Student: The target is the DELTA-sagatoxin-Srs1a-like protein from Polypteridae.

Target sequence: MNLAFGASLQGTSAEQISKSIKTNRNVVIEISNNTTKFLTNPKYHCHSGYNNTPLQPTIEPKSREACSFSKTGDSACGSVGVMTYDICASPRQSGNMKLAIMFSVPYDYSLYENWFAVGFYDLSKGCDHHLYHEMYQQVKPEFKRAKATQGTLSHSANGLDIKATMSNAKQSIMQVELWESNVNYSSGYP

Starting binder: QKVKLPEKEMEKRLSDVHKRFKNGTASEEEVIQFFKDNAHNFDGNGDAMLEQFLYFAEQHKAEQ

Modelled complex:
Amino acid sequence: MNLAFGASLQGTSAEQISKSIKTNRNVVIEISNNTTKFLTNPKYHCHSGYNNTPLQPTIEPKSREACSFSKTGDSACGSVGVMTYDICASPRQSGNMKLAIMFSVPYDYSLYENWFAVGFYDLSKGCDHHLYHEMYQQVKPEFKRAKATQGTLSHSANGLDIKATMSNAKQSIMQVELWESNVNYSSGYP
Amino acid sequence: QKVKLPEKEMEKRLSDVHKRFKNGTASEEEVIQFFKDNAHNFDGNGDAMLEQFLYFAEQHKAEQ
């Protein structure tokens, strides 16, 4: 990584990816891994819609990657689901927890609005309908949930911090940052 | 062969069935039937849409 944290995958910005998606309900999820950990073993579950830009198999330390999800073609559905990455000290080891991200870009804004959630779970937690339902509907210590209009969402556990935003738009962009707690990133450490 | 409704028309019908369910002029059975009758518009997402609809509607009833 020759640049500041947050450089886009292959030079392509989340905004460029968003413009390339032709549906009127989609979300680009940009993950900035500002830690020394590897994000591996990606999984997702689409409650509605599908995975458009694939998840990268690994998000390396000090790197940024993006994926996207979209409504199914011209169908009356939104782009709603969850995704997870295992958090590992090295790419060849089993992790000790997983990063979970819930996104909801609904079809019918007269009834619903954009919601998102971020959190940490044990590796045993499945990336499935149950995880989606939990992160969309409930309040639990494993995650934080918010409306896209509520600004930055923050969650901390086990020496890691998540900070995330979601634009309040039909073609939405989520920015998710992972940080190590108690590390001074502004001190000039390489 | 069933024809998909335009998005604008489908949004209107979803809003209408929600209003009728909220005010008591449509039953849960009628809502379920609405999603079955329009399944071709959801391309396999029908159960997910119904679940989200019923969850939202229960939250709004609890707020009254």

All structures and binding effects discussed here are computed predictions, not measurements.

What happens in the first step, p.Asn41Val + p.Ala48Lys + p.Glu51Asp + p.Gln52Arg?

Tutor: The variant is predicted to bind more weakly than the starting binder, our reference. Originally, binder Ala48 rests against target His47, Gln52 against target Tyr112, and Asn41 shares a backbone hydrogen bond with target Ala76. The variant has no reliable pose. Long, positive side chains may crowd this patch, but no mutation is isolated.

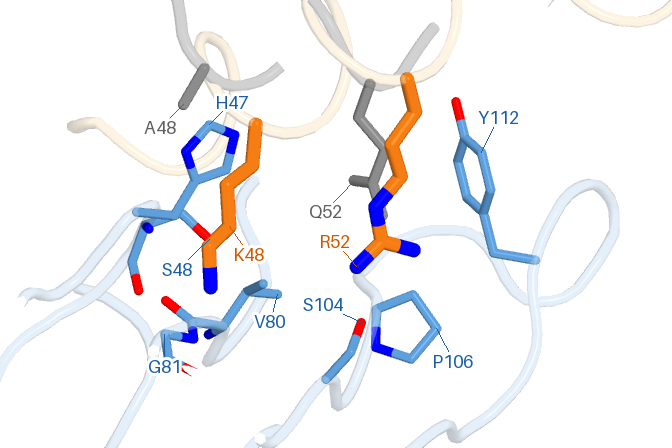
Binder p.Gln52Arg and p.Ala48Lys, overlaid on the earlier pose near target His47 and Tyr112, with old side chains gray, new ones orange and target residues blue. Dashes in these pictures mark polar contacts in a single prediction; the text goes by what most predictions agree on, which may be fewer bonds.

Student: What about p.His18Val + p.Glu51His?

Tutor: Predicted affinity is lower. In the reference, His18 leans on target Leu111, while Glu51 only grazes target His47 and His133. Valine may be too short to replace the ring at 18, though the new pose is too uncertain to tell.

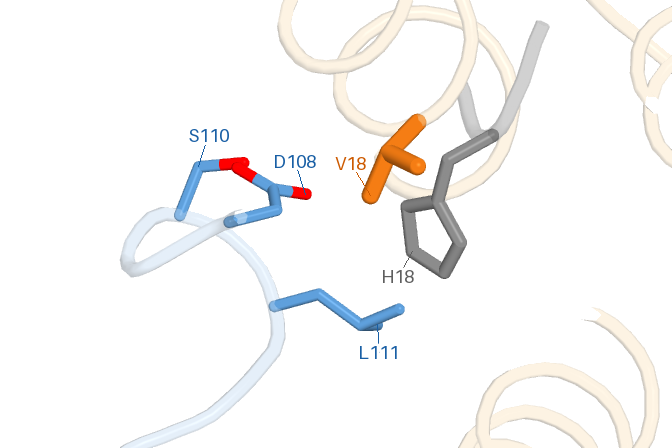
Binder p.His18Val beside target Asp108, Ser110 and Leu111.

Student: And p.Glu7Ser + p.Met10Arg + p.Phe42Ser + p.Asn45Asp?

Tutor: This ranks worse. The reference's Glu7 forms salt bridges with target Arg25 and Lys71, Met10 and Phe42 cover target Ala76, and Asn45 hydrogen-bonds to target Gly49 and Thr72. No dependable pose emerges, perhaps because charge pairing and nonpolar cover are removed together.

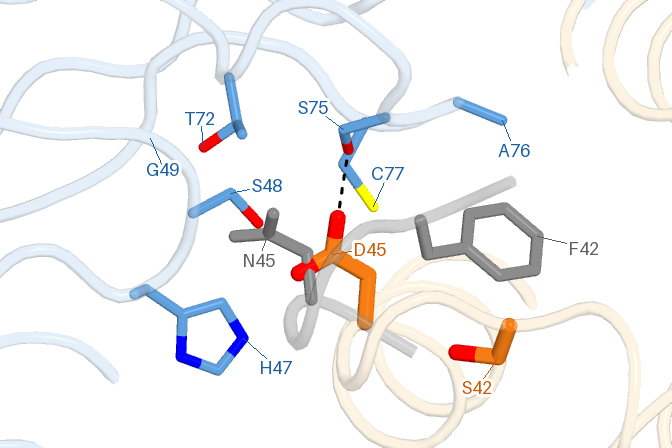
Binder p.Asn45Asp and p.Phe42Ser near target Gly49, Thr72, Ala76 and Cys77.

Student: How does p.Glu51Lys + p.Gln52Glu fare?

Tutor: It is expected to reduce affinity. The charge at peripheral position 51 reverses, and neutral Gln52, which lies against target Tyr112, becomes acidic. Burying a charge could be costly, but without a trustworthy pose that remains a guess.

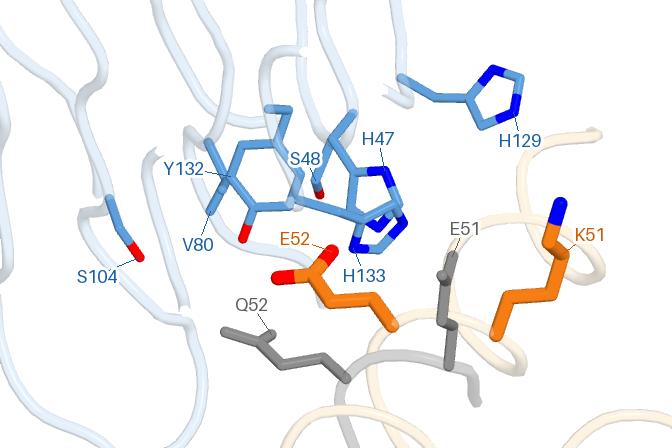
Binder p.Gln52Glu and p.Glu51Lys near target His47, Tyr132 and His133.

Student: What comes of p.His18Tyr + p.Glu51Asp + p.Leu54Lys + p.Phe56Tyr?

Tutor: This is predicted to bind more tightly and becomes the reference, carrying all four mutations forward. Where His18 touched target Leu111, Tyr18 also reaches Asp108 and Tyr112. Binder Lys22 gains contact with target Leu111 and a hydrogen bond to the Ser110 backbone. Positions 51 and 56 keep their partners, and 54 stays off the interface. The larger ring at 18 plausibly covers this target loop better, although it is not tested alone.

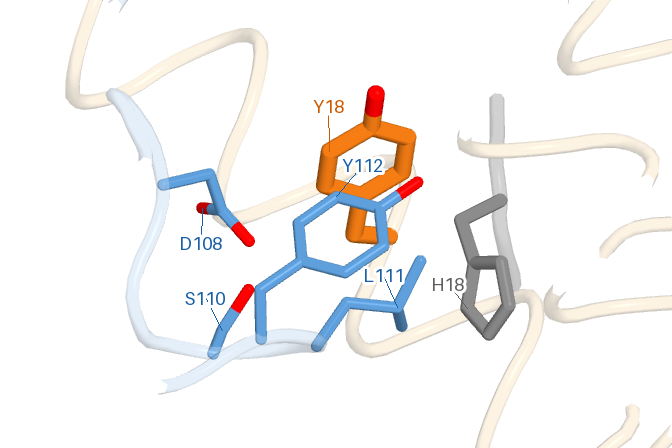
Binder p.His18Tyr beside target Asp108, Ser110, Leu111 and Tyr112.

Student: On that background, what does p.Asn45Asp + p.Tyr56Asn do?

Tutor: Predicted affinity is about the same, so the reference stays. Asp45 keeps a hydrogen bond to target Ser48 and trades one with Ser75 for one with the Gly49 backbone. Asn56 still touches target Leu111 and Tyr112 and adds a hydrogen bond to Tyr136. Both positions may be tolerant, or their effects may cancel.

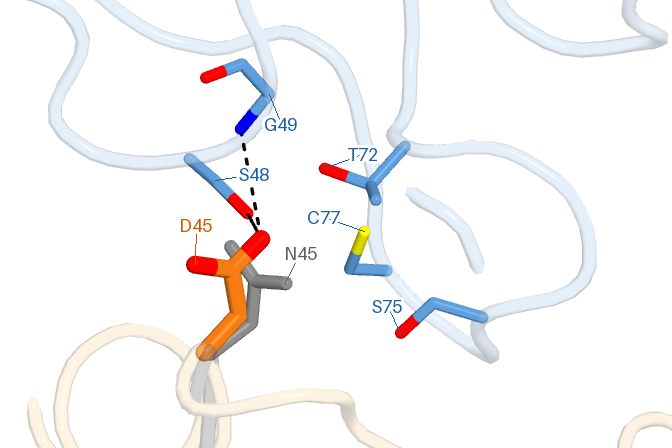
Binder p.Asn45Asp among target Ser48, Gly49, Ser75 and Cys77.

Student: What about p.Met49Glu alone?

Tutor: It is computed to be favorable, and Glu49 joins the reference. Met49 sat against target Ala76, Cys77 and Tyr107, whereas glutamate only brushes that area. Around target Asp74, binder Lys4 exchanges a salt bridge for a hydrogen bond to the backbone, and like-charge proximity shifts from binder Asp43 to Glu7. These contacts do not clearly explain the gain.

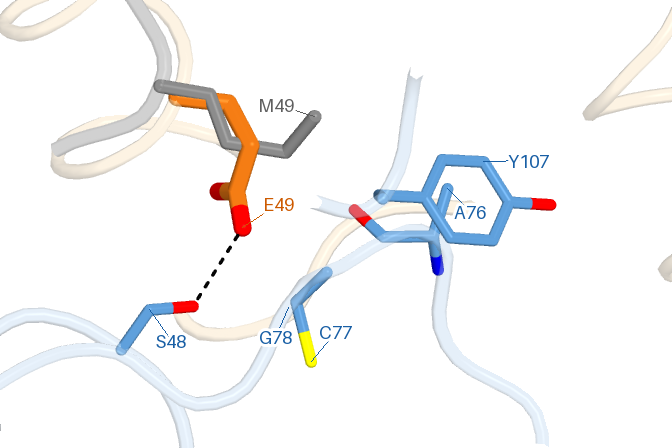
Binder p.Met49Glu near target Ala76, Cys77, Gly78 and Tyr107.

Student: And p.Phe53Ile?

Tutor: Predicted affinity is much lower. Isoleucine keeps the hydrogen bond from the binder's backbone to target Tyr112 but loses phenylalanine's contact with Leu111. Farther away, binder Glu11 loses its salt bridge to target Lys170, and Lys19 leaves target Ser110. Both side chains at 53 are hydrophobic, so the ring's reach and shape probably matter.

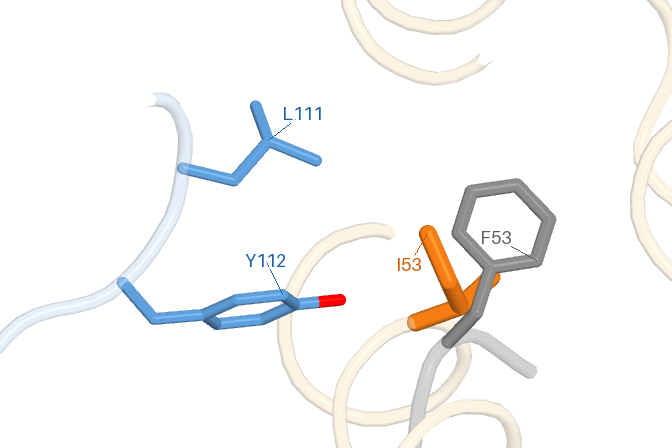
Binder p.Phe53Ile beside target Leu111 and Tyr112.

Student: What is the effect of p.Glu7Trp?

Tutor: It ranks far worse. Glu7 pairs with target Lys71 and contacts Tyr107, while tryptophan gives up both and lies against Asp74 and Ser75. The backbone hydrogen bond between binder Asn41 and target Ala76 also disappears. The acid apparently suits this site despite the negative Asp74 nearby, and a bulky ring may disturb the fit.

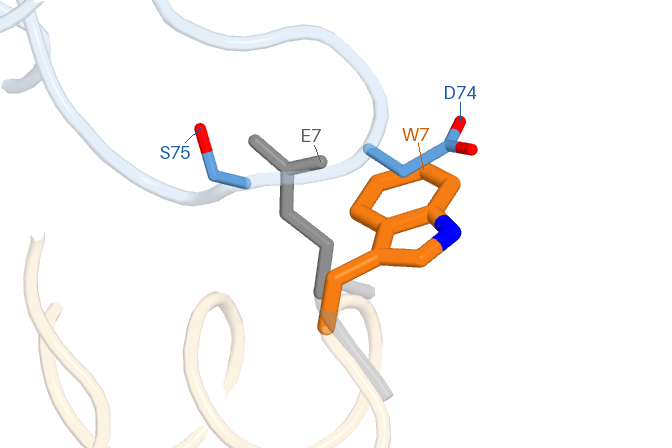
Binder p.Glu7Trp near target Asp74 and Ser75, with the old binder overlaid on the new pose.

Student: How about p.Lys4Asn + p.Tyr18Arg + p.Lys22Arg + p.Gln52Glu?

Tutor: This is predicted to bind much more weakly, and its placement is unresolved. The mutations alter Lys4's partnership with target Asp74 and the contacts of Tyr18 and Lys22 around target Leu111. In this reference, Gln52 also hydrogen-bonds to target His47, Tyr132 and Tyr136. Glutamate lacks its amide donor, which might matter, but the other changes could equally be responsible.

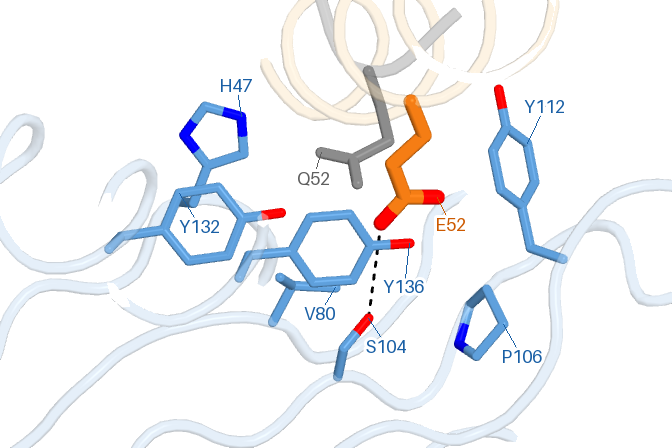
Binder p.Gln52Glu among target His47, Tyr112, Tyr132 and Tyr136.

Student: What happens with p.Tyr56Phe?

Tutor: Predicted affinity is essentially unchanged, and the reference keeps Tyr56. Either ring rests against target Leu111 and Tyr112. The hydroxyl seems dispensable, which suggests that the earlier four-mutation gain came from elsewhere.

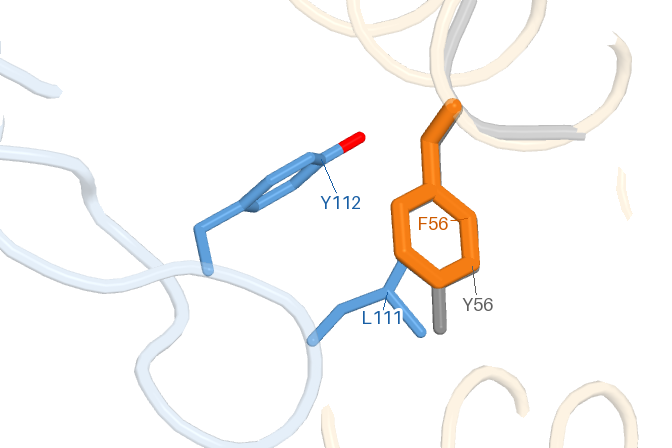
Binder p.Tyr56Phe beside target Leu111 and Tyr112.

Student: And p.Glu7Asn + p.Tyr18Leu + p.Phe42Leu + p.Asp43Thr?

Tutor: The set is computed to be strongly unfavorable. Asn7 loses the salt bridge to target Lys71, Leu18 no longer reaches target Tyr112, and Thr43 loses the hydrogen bond to target Thr72. Leu42 still touches target Ala76. The loss at 7 echoes the tryptophan result, but the cost may be shared.

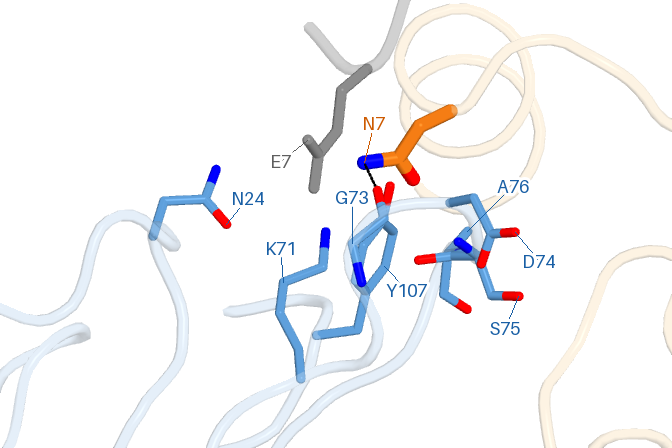
Binder p.Glu7Asn near target Lys71, Asp74, Ser75 and Tyr107.

Student: What does p.Met10Leu + p.Leu14Met + p.Ala48Asp + p.Tyr55Phe give?

Tutor: It is expected to reduce affinity sharply. Leu10 sits closer against target Ala76, and positions 14 and 48 retain target Tyr107 and His47, respectively. Phe55 loses tyrosine's hydrogen bond to the target Gln137 backbone and shifts from Tyr136 toward His133. Binder Glu11 also parts from target Lys170. The missing hydroxyl or the new charge at 48 could contribute.

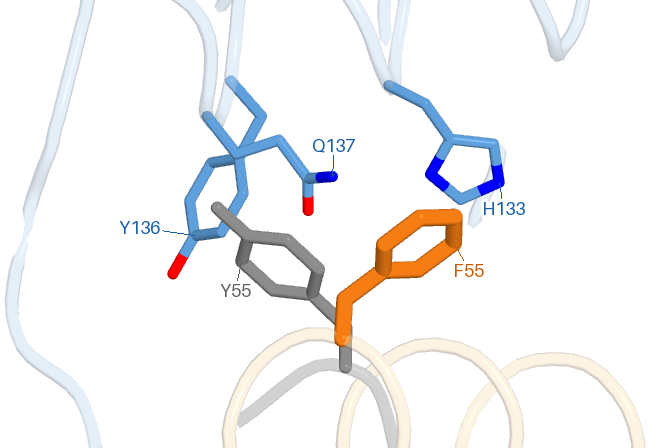
Binder p.Tyr55Phe beside target His133, Tyr136 and Gln137.

Student: What about p.Met10Ser + p.Glu49Lys?

Tutor: It ranks far worse, with no credible pose. In the reference, both residues make only glancing contacts near target Ala76, which explain little. The charge reversal or the loss of methionine's bulk may matter, possibly within the binder itself.

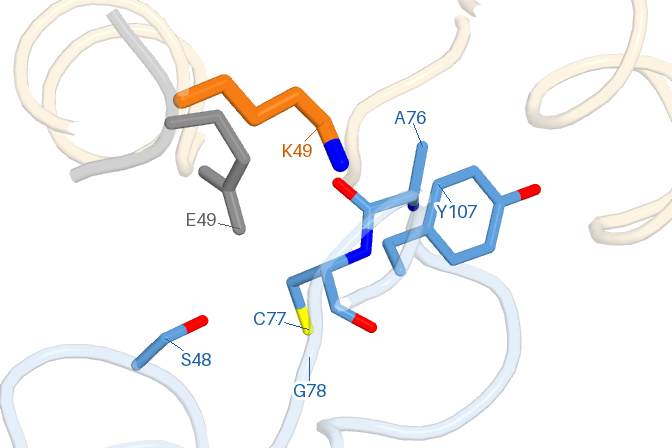
Binder p.Glu49Lys, overlaid on the earlier pose near target Ala76, Cys77 and Tyr107.

Student: How does p.Met10Ile + p.Glu11Gln + p.Asn41Ser + p.Tyr55Lys fare?

Tutor: Predicted affinity is lower. Gln11 stays against target Tyr107 but loses glutamate's salt bridges to Arg25 and Lys170. Lys55 loses contact with target Tyr136 and the hydrogen bond to Gln137. Ile10 remains marginal, and Ser41 preserves the backbone bond to target Ala76. That makes 11 and 55 the likelier causes.

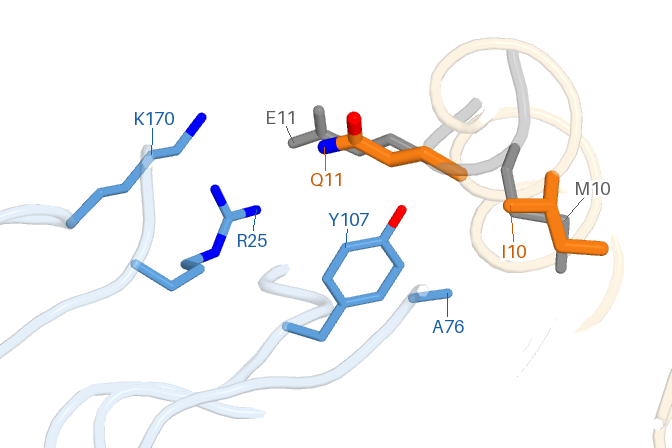
Binder p.Glu11Gln and p.Met10Ile near target Arg25, Ala76, Tyr107 and Lys170.

Student: And p.Glu7Pro + p.Glu11Asp + p.Lys22Arg + p.Glu49Gly?

Tutor: This is predicted to bind far more weakly, and no pose is reliable enough to read. Proline removes the acid facing target Lys71, and aspartate shortens the one reaching target Arg25 and Lys170. Proline and glycine can also destabilize helices, so even the charge-preserving changes at 11 and 22 cannot be judged separately.

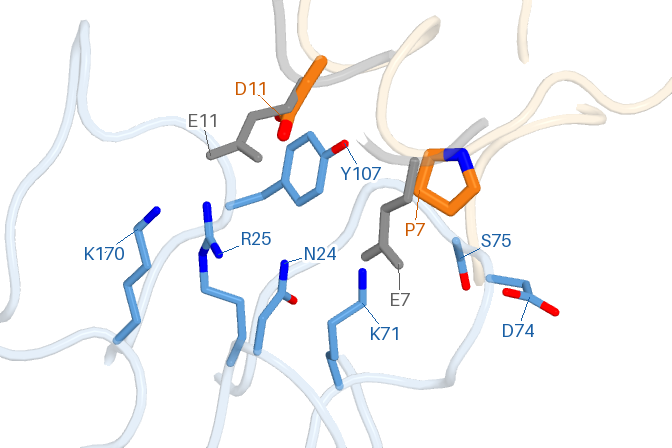
Binder p.Glu7Pro and p.Glu11Asp near target Arg25, Lys71, Tyr107 and Lys170.

Student: What does p.Glu11Tyr do by itself?

Tutor: It is computed to be unfavorable. Tyr11 keeps both the packing and the backbone hydrogen bond with target Tyr107, but cannot form salt bridges with Arg25 and Lys170. Together with the glutamine variant, this suggests that negative charge matters here.

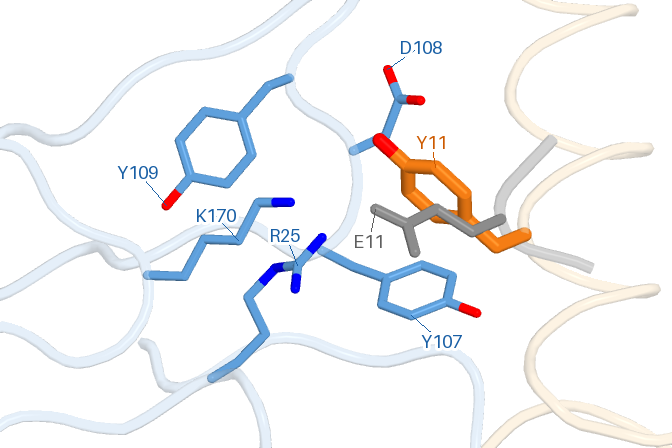
Binder p.Glu11Tyr near target Arg25, Tyr107 and Lys170.

Student: What about p.Val17Ile + p.His60Phe?

Tutor: The pair is expected to enhance affinity, and both enter the reference. Neither position touches the target consistently, before or after. Binder Glu7 gains packing against target Asp74, which hardly explains the result. More hydrophobic side chains might steady the binder's helices, but that is speculation.

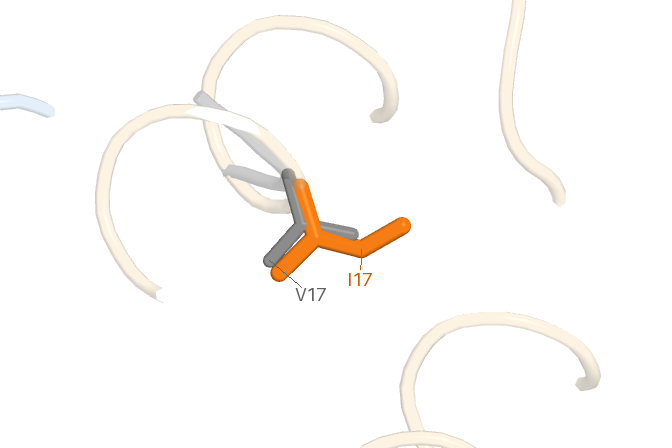
Binder p.Val17Ile, with no target residue close enough to be drawn.

Student: Which design is best overall?

Tutor: That one, which ranks far better than the start and has a confidently predicted interface. It carries p.Val17Ile + p.His18Tyr + p.Met49Glu + p.Glu51Asp + p.Leu54Lys + p.Phe56Tyr + p.His60Phe.

Final binder: QKVKLPEKEMEKRLSDIYKRFKNGTASEEEVIQFFKDNAHNFDGNGDAELDQFKYYAEQFKAEQ

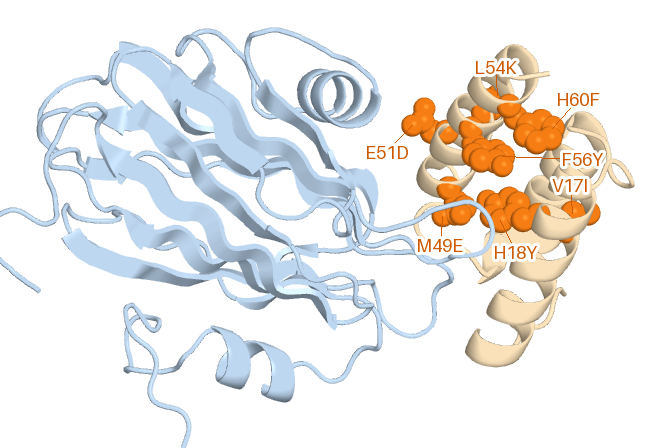
The whole final complex, with the target pale blue, the binder pale orange and side chains that differ from the start as orange spheres.

Student: So what does this target want from a binder?

Tutor: The predictions favor glutamates at binder positions 7 and 11, facing target Lys71 and Arg25 and flanking Tyr107, and phenylalanine at 53 against target Leu111. Single mutations support all three. They also favor glutamate over methionine at 49, for unclear reasons.

Evidence from combined mutations points less firmly to Tyr18 over target Leu111 and Tyr112, small Ala48 against target His47, neutral Gln52 among the target's tyrosines, and Tyr55 beside target Tyr136 and Gln137. Binder Asn41 and Asp43 hold the target's loop at Ala76 and Thr72, while Ile17 and Phe60 appear to help indirectly. Position 56 accepts either phenylalanine or tyrosine.

The predictions argue against removing the acids at 7 or 11 or shrinking the ring at 53. More tentatively, they discourage charges at 48 or 52, lysine at 49, and proline or glycine in the contacting helices.